# Designing a minibinder against the leucine-responsive regulatory protein

A phenylalanine on a β-strand was the most distinctive residue of this site on the leucine-responsive regulatory protein, a transcription regulator from Pseudomonadota. Together with two leucines, its ring formed a hydrophobic patch. The strand also offered backbone groups for pairing, and a neighbouring helical stretch presented glutamates, arginines and small nonpolar side chains.

Target sequence: MPIDVPKLDAVDKKLLLALQKDARATMGELAELVSLSPSPCWRRVKQLEESGLIEGYNACLSRQKLGYGVTGFVQLQMDNHTPQASDSFERAVVALSQVLSCHNLSGRYDYLLEVVGVDLESFAEFVRTRIRALPGVREISTSFSLKEVKRSVALPIG

Starting minibinder: GKTLKIILQGEKIRLEARDPEGRILQSVHLLASWKLSSILSIIRQLIEEYEVSEVVVEVRPAQ

A model of the two together, with the target as the first chain:
């Protein structure tokens, strides 16, 4: 069930749902959806943007059509967990464009990375030359995505 | 020296590069149904990267 979002009214929720489905929706289309004229509808969307609830708009691209034939999930265990060591690692990993996400974890591994590559061989080369070279990495565990069963950036809104 | 452990379990292949104390330095989880040349390439890369001196194959029952 979606989490109840305080201080959002029904208009805000409809706008957010619509924009998550189609960010190219025109102001006219959005205004019609929420039964407002375009000016007040525009103001509502701007308020959602200015408040930071809408963090931005991005195109979703096909990994396959761009030649990214593999996606891997790389888990890392670190040598030490001091703030200095963590900061050094995190700065370095942010610079790697093939790393799509990096999460600090509460489990057996310290970080989970989602990584894209052209094929298995080049992926392994990237892990060897770039991931292993990240400061403080002790153990690397790589699992490959066999099938992307679901991909969604849409958050549930109650 | 360092060891590469190849664990075969049903359709799964797990590669583990281990230090002389037996700690895992890197593990890679693959499927046996994938192209053999790709699997061998990854094995070769691990052997070269860690200067592996011994390869051990372990077969485990499925599940």
């Amino acid at each position: 069930m979606p989490i109840d979002v305080p201080k959002l009214d029904a208009v805000d929720k409809k706008l957010l749902l619509a924009l998550q489905k189609d960010a190219r929706a025109t102001m006219g289309e959005l205004a019609e959806l929420v039964s407002l004229s375009p000016s007040p509808c525009w103001r509502r969307v701007k308020q959602l943007e200015e408040s930071g609830l809408i963090e931005g708009y991005n195109a979703c691209l096909s990994r396959q059509k761009l030649g990214y034939g593999v996606t891997g999930f790389v888990q890392l265990q670190m040598d030490n967990h001091t703030p200095q060591a963590s900061d050094s690692f995190e700065r370095a990993v942010v610079a790697l464009s093939q790393v799509l996400s990096c999460h600090n974890l509460s489990g057996r591994y310290d970080y989970l990375l989602e990584v894209v590559g052209v094929d298995l061989e080049s992926f392994a080369e990237f892990v060897r030359t770039r991931i292993r070279a990240l400061p403080g990495v002790r153990e690397i565990s790589t699992s490959f995505s066999l099938k992307e069963v679901k991909r969604s950036v849409a958050l549930p809104i109650g | 020296g360092k060891t590469l452990k190849i664990i075969l379990q049903g359709e799964k292949i797990r590669l583990e590069a281990r230090d002389p104390e037996g700690r895992i330095l890197q593990s890679v989880h693959l499927l046996a149904s994938w192209k053999l040349s790709s699997i061998l390439s990854i094995i070769r890369q691990l052997i070269e990267e860690y200067e592996v001196s011994e390869v051990v194959v372990e077969v485990r029952p499925a599940q």

All structures and binding outcomes described here were predicted by computation, and none was measured.

The binder had 63 residues, so every higher residue number belongs to the target. In the starting model, the binder's third strand paired with the target's backbone at Ile140 and Thr142. Binder Trp34 reached from a loop to target Leu120, Phe144 and Leu146, while the binder's helix lay along the target from Leu120 to Arg132. Each step edited the current lead, meaning the best design up to that point, and was judged against it.

## The two ends of the interface

Step 1 engineered L31G and S37L into the starting design, and the pair loosened predicted binding. Binder Leu31, on the pairing strand, had rested against target Leu146, whereas glycine kept no stable contact. Helix position 37 only grazed target Glu121 as either serine or leucine. Nearby, binder Trp34 exchanged its contact with Leu146 for one with target Val70. Uncovering Leu146 and making the strand more flexible were plausible costs, although the edits were not tested separately. Both were dropped.

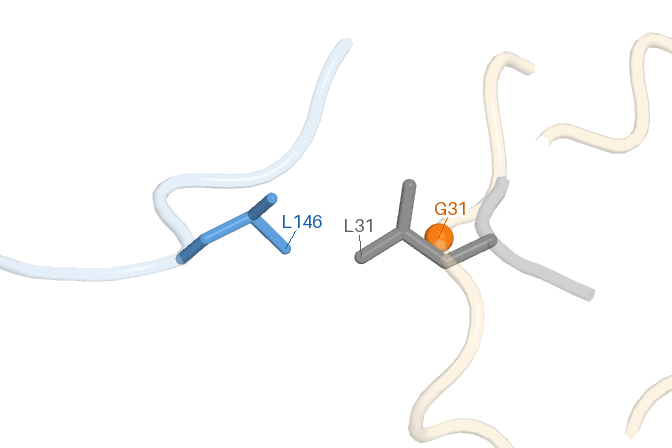
The L31G edit beside target Leu146, with the old side chain in gray, the new residue in orange and the target in blue. These views use one predicted model apiece and draw its polar contacts as dashes; some don't hold up in repeat predictions, and the text doesn't count them.

Step 2 combined Q26T and E49D, giving an interface likely about as good as that of the current lead. On the binder's strand, Gln26 had packed against target Ile140, which the shorter threonine only brushed. On the helix, Glu49 had touched target Arg128 and Arg132 and formed a salt bridge with the latter. Asp49 bridged to Arg128 instead and made a backbone hydrogen bond with Arg132. One charge pair apparently stood in for another, and the starting design remained the current lead.

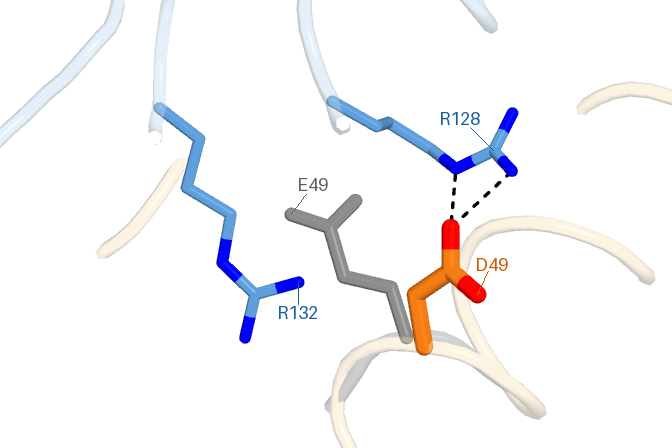
The E49D edit with target Arg128 and Arg132.

## The pairing strand and the helix beside it

Step 3 introduced L25N and Q26L, and in silico the variant's affinity declined steeply. Binder Leu25 had hydrogen-bonded to target Ile140, backbone to backbone, with Gln26 lying against the same residue. The variant could not be placed reliably on the target, so its contacts were unknown. Asparagine is a poor strand former and may have disturbed the pairing, but either edit could have been responsible. Neither was kept.

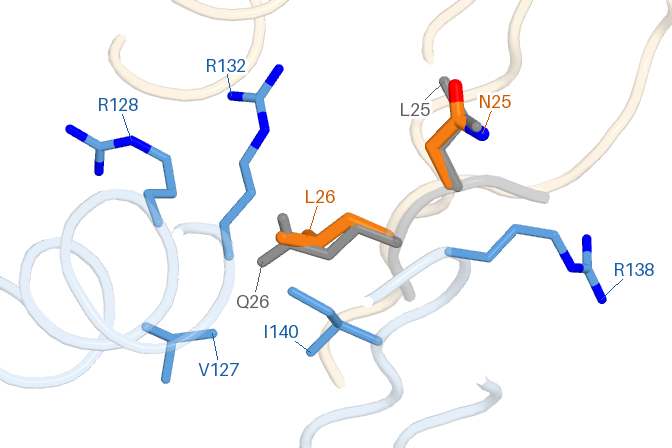
The L25N and Q26L edits with target Val127, Arg128, Arg132, Arg138 and Ile140.

In step 4, the predicted effect of S27W with Q45R was much weaker binding. Binder Ser27 had sat in the middle of the strand pairing, bonded to the backbones of target Ile140 and Thr142 and also to Ser141. From the helix, Gln45 had hydrogen-bonded to the backbone of target Glu121 and Glu125. Again no dependable bound arrangement emerged. Two larger side chains may have crowded these closely fitted positions, and both edits were discarded.

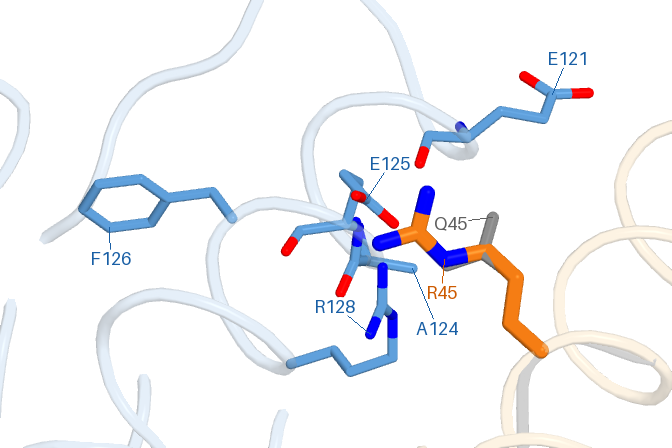
The Q45R edit, with the variant laid onto the earlier design's pose, near target Glu121, Ala124, Glu125 and Arg128.

Step 5 built V28A and I42S into the current lead and greatly loosened modelled binding. Binder Val28, on the strand, had only just reached target Thr142 and Phe144, and Ile42, on the helix, had skimmed target Leu120 and Ala124. The variant's position on the target was uncertain, and such light contacts hardly explained so large a loss. The two hydrophobic side chains may also have supported the binder's own fold. The current lead stayed as it was.

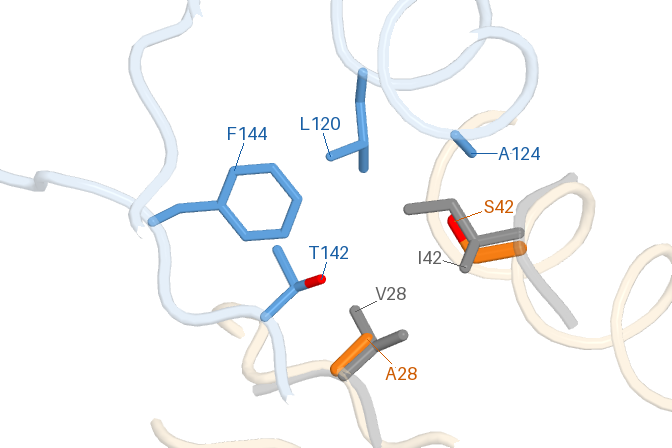
The V28A and I42S edits with target Leu120, Ala124, Thr142 and Phe144.

Step 6 made the single edit V28Y, and the predicted interface was far better than that of the current lead. Where valine had made glancing contact, the tyrosine ring packed against target Thr142 and Phe144 and extended to Ala124. Binder Glu49 also gained a salt bridge with target Arg128. The ring probably filled a space between the target's strand and helix that valine was too small to occupy. This variant became the current lead.

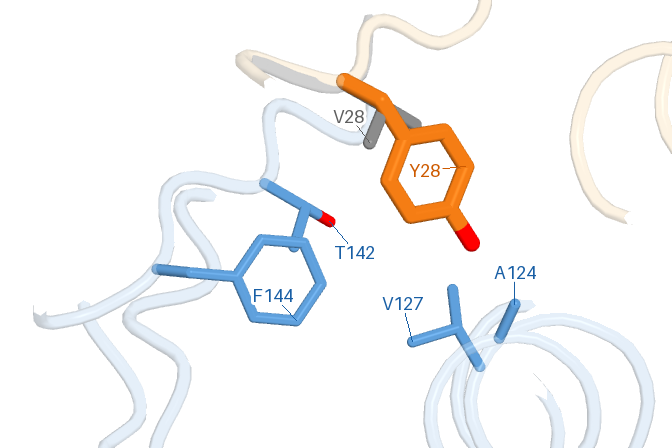
The V28Y edit with target Ala124, Val127, Thr142 and Phe144.

Step 7 paired Y28A with L31M, and computed affinity fell far below that of the current lead. Binder Ala28 retained only a faint touch on target Thr142, and His29 lost its packing on target Ser143. Met31 still covered target Leu146, as leucine had. Given the previous step, removal of the ring was the likelier cause, though a cost from methionine could not be excluded. Tyr28 and Leu31 stayed.

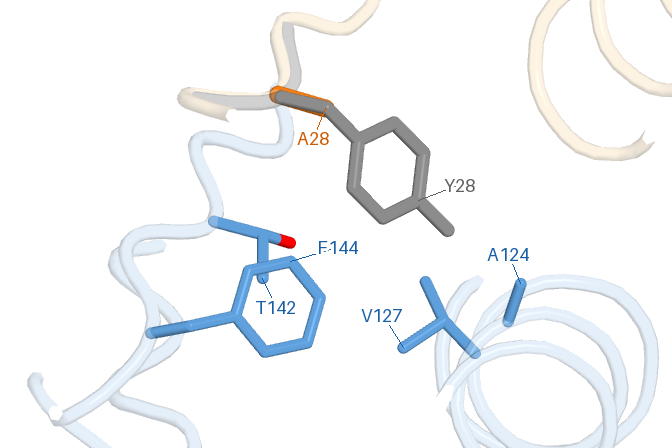
The Y28A edit with target Ala124, Val127, Thr142 and Phe144.

## The hydrophobic patch and the arginine pair

In step 8, the expected effect of W34F and E49F was stronger binding. In the binder's loop, Phe34 met the same target residues as tryptophan had: Leu120, Phe144 and Leu146. On the helix, Phe49 gave up both of glutamate's salt bridges but still lay against target Arg128 and Arg132. Binder Leu25 gained a backbone hydrogen bond with Arg132, while Tyr50 stopped packing on it.

Arginine has a flat charged group and a nonpolar stem, both of which can lie against an aromatic ring. Such packing may have outweighed the salt bridges, which often contribute little when exposed to water. The gain could not be assigned to either edit alone, and both were carried forward.

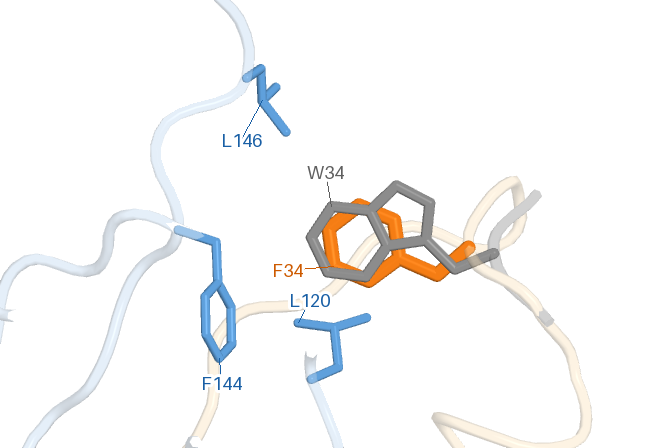
The W34F edit with target Leu120, Phe144 and Leu146.

Step 9 engineered Q26D and Y28F into the current lead and tightened predicted binding. Binder Phe28 kept the tyrosine's partners and added target Val127, suggesting that a ring without a hydroxyl suited this largely nonpolar recess. Asp26 traded glutamine's packing on target Ile140 for light contact with Val127, Arg128, Arg132 and Ile140, placing a negative charge near the arginines. Binder Ser27 also gained a hydrogen bond to the Ile140 backbone. Either edit could have helped, and both entered the current lead.

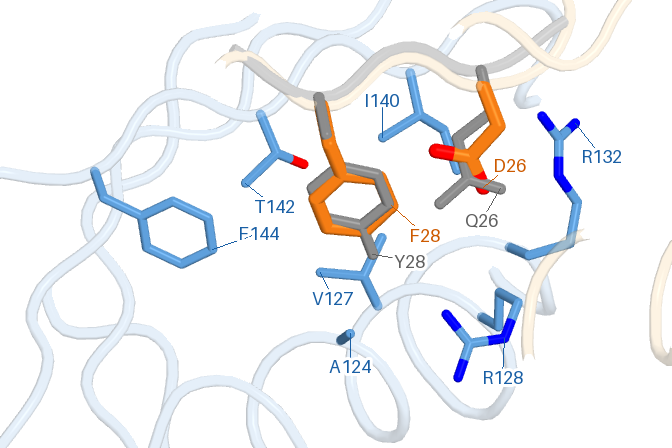
The Y28F and Q26D edits with target Ala124, Val127, Arg128, Arg132, Ile140, Thr142 and Phe144.

## The helix face and neighbouring strand positions

Step 10 tried S41K with Q45H, and the interface was likely far worse than that of the current lead. Binder Ser41 had hydrogen-bonded to target Glu121. Lysine still touched that glutamate but formed no salt bridge, despite its opposite charge. His45 leaned on target Arg128, giving up glutamine's bonds to the backbone of Glu121 and Glu125 and its packing on Ala124 and Glu125. The lost hydrogen bonds between the helices probably mattered, and the pair was dropped.

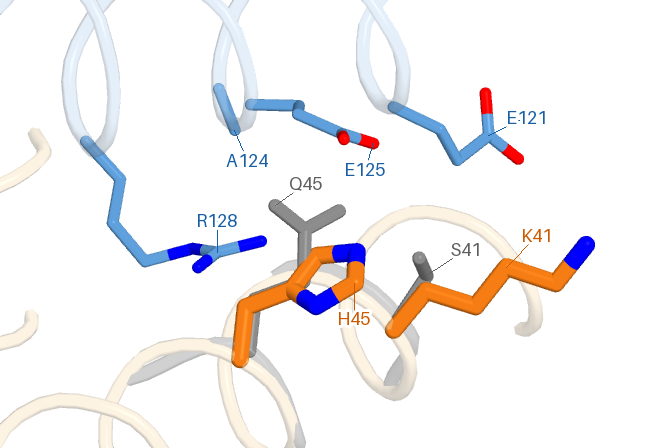
The Q45H and S41K edits with target Glu121, Ala124, Glu125 and Arg128.

Step 11 combined L30F and Y50H, and in silico affinity declined sharply. Binder position 30 packed on target Phe144 as either leucine or phenylalanine. In the current lead, Tyr50 lay against target Arg128 and hydrogen-bonded to Arg132, whereas the shorter histidine scarcely reached Arg132. Binder Phe28 also lost contact with target Val127, and new contacts, including a salt bridge from Asp26 to Arg132, did not compensate. Lost reach at position 50 or added bulk at 30 could have explained the result. Neither edit was retained.

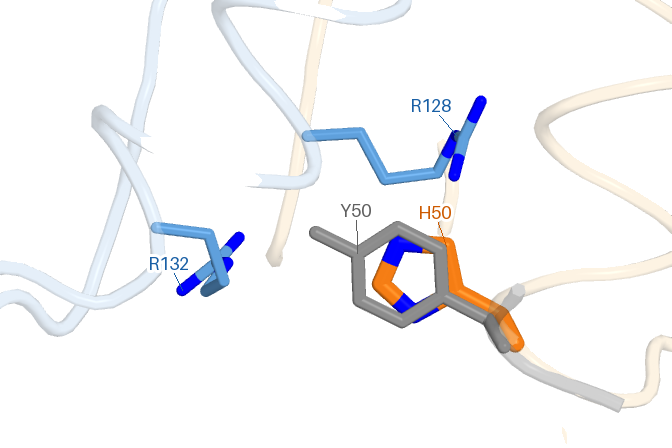
The Y50H edit with target Arg128 and Arg132.

In step 12, the predicted effect of Q45R alone was weaker binding. Binder Arg45 made a salt bridge with target Glu125, but it lost glutamine's hydrogen bonds to the target backbone and brought its positive charge close to target Arg128. Binder Ser41 also let go of Glu121, which bonded to Ser38 instead. A neutral amide seemed the better fit for a surface carrying both charges, and Gln45 stayed.

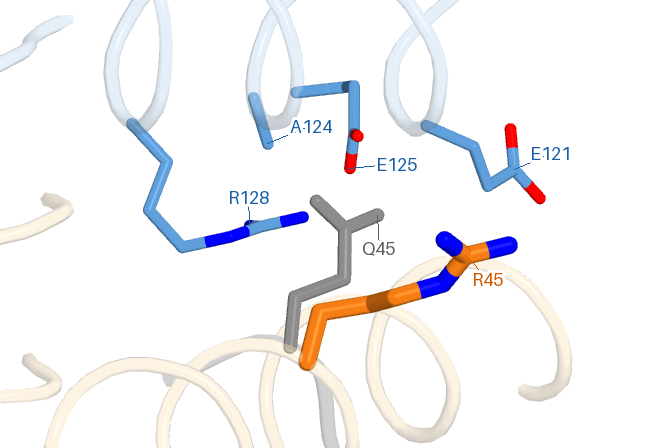
The Q45R edit with target Glu121, Ala124, Glu125 and Arg128.

Step 13 put L25F and R44Y into the current lead and loosened modelled binding. On the strand, Phe25 preserved leucine's backbone hydrogen bonds with target Arg132 and Ile140, but the adjacent Ile24 lost its packing on target Glu139. On the helix, Arg44 had brushed target Glu121, while tyrosine found no lasting partner. A shifted strand end or reduced charge attraction was possible, though the contacts gave no clear explanation. The edits were set aside.

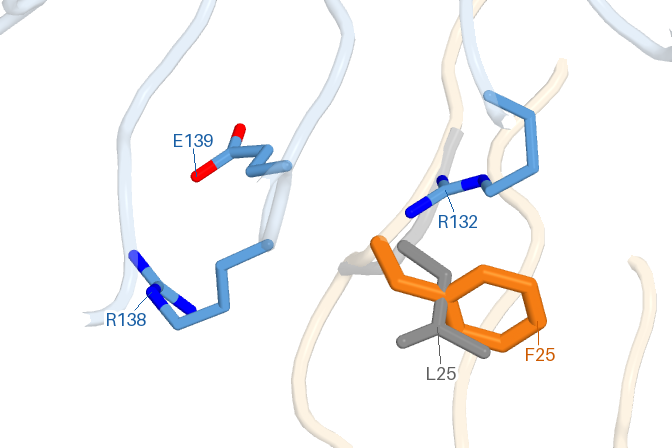
The L25F edit with target Arg132, Arg138 and Glu139.

Step 14 joined Q45N and L46Y, yielding a predicted interface worse than that of the current lead. Binder Asn45 rested on target Arg128 and no longer bonded to the backbone of Glu121 and Glu125. Tyr46 also packed on Arg128, which leucine had only grazed, and Phe28 lost contact with target Val127. Asparagine carries glutamine's amide on a chain one carbon shorter, so reach may have been the problem, although the tyrosine could have contributed. The current lead was unchanged.

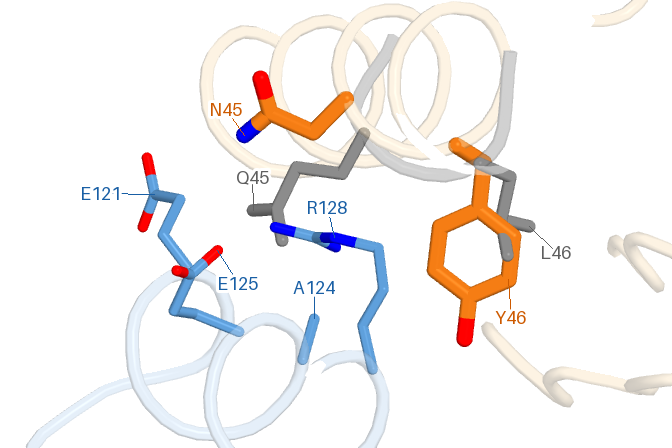
The Q45N and L46Y edits with target Glu121, Ala124, Glu125 and Arg128.

## The strand alongside target Phe144

Step 15 introduced H29Y and L30H, and computed affinity dropped far below that of the current lead. Binder Tyr29 kept the backbone bond with target Thr142 but lost histidine's hydrogen bond to Ser141 and its packing on Ser143. His30 gave up leucine's contact with target Phe144 and only skimmed Leu146. Binder Leu31 and Phe34 both came away from Leu146. Polar and hydrophobic contacts appeared to have suffered together, and both edits were discarded.

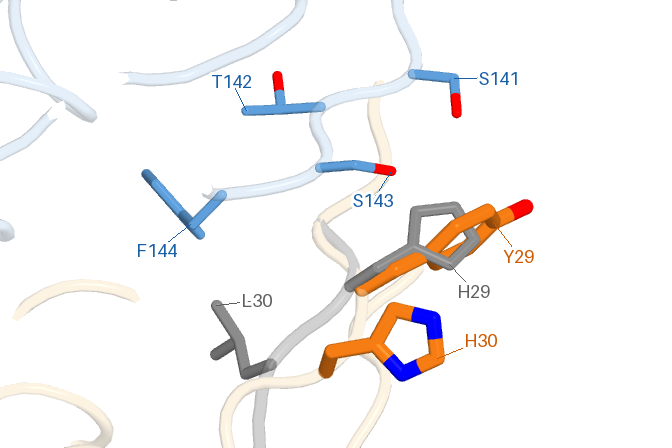
The H29Y and L30H edits with target Ser141, Thr142, Ser143 and Phe144.

## The target's charged helical surface

In step 16, the expected effect of F49R was much weaker binding. Binder Arg49 packed on target Arg128 and Arg132, just as phenylalanine had, so the contact partners alone did not explain the loss. The natural inference was repulsion, because the edit set a positive charge beside two others, where acidic and aromatic residues had been accommodated. Phe49 was kept.

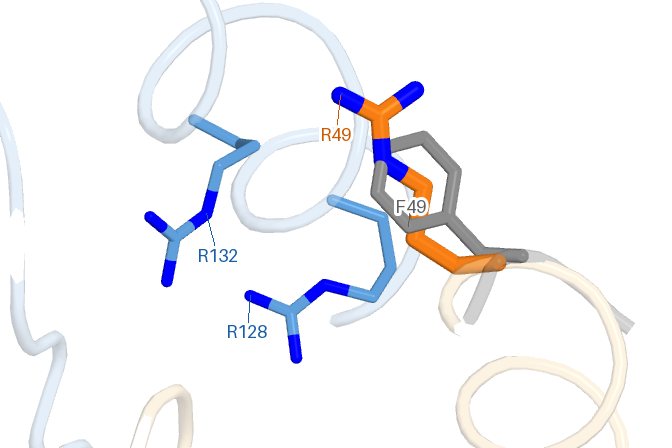
The F49R edit with target Arg128 and Arg132.

Step 17 engineered S41H and Y50N into the current lead and loosened predicted binding. Binder His41 still touched target Glu121 but hydrogen-bonded to Glu125 instead. Asn50 had no steady contact, forfeiting tyrosine's hold on target Arg128 and Arg132. As in step 11, binder Asp26 gained a salt bridge with Arg132 without rescuing the variant. Both steps suggested a role for tyrosine's reach, though neither isolated it. These edits were dropped.

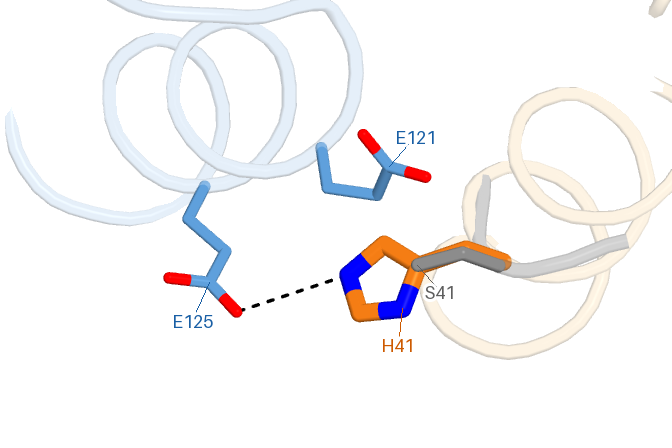
The S41H edit with target Glu121 and Glu125.

## The whole interface

The best design overall came from step 9 and differed from the start by Q26D, V28F, W34F and E49F. Its interface was modelled with confidence, and its predicted binding was far better than that of the starting design.

Final sequence: GKTLKIILQGEKIRLEARDPEGRILDSFHLLASFKLSSILSIIRQLIEFYEVSEVVVEVRPAQ

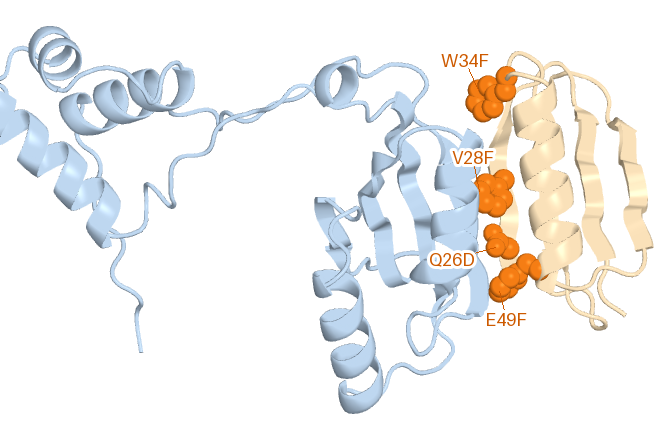
The final complex, with the target in pale blue, the binder in pale orange and the side chains that differ from the start as orange spheres.

The predictions favored a binder strand whose positions 25, 27 and 29 paired with the backbone of target Ile140 and Thr142, with Ser27 and His29 adding hydrogen bonds to target Ser141. The clearest gain came from an aromatic ring at binder position 28, spanning target Ala124 and Phe144. Binder Leu30, Leu31 and Phe34 completed the hydrophobic cover over target Leu120, Phe144 and Leu146.

On the binder's helix, the predictions favored neutral hydrogen-bonding residues near the target's glutamates, namely Gln45 and, less certainly, Ser41. Against target Arg128 and Arg132 they favored the rings of Phe49 and Tyr50, with Asp26 nearby. Single edits argued against arginine at binder position 45 and especially at 49. Paired edits argued more tentatively against shrinking positions 28, 31, 42 or 50, enlarging position 27, or placing polar side chains at 25 and 30.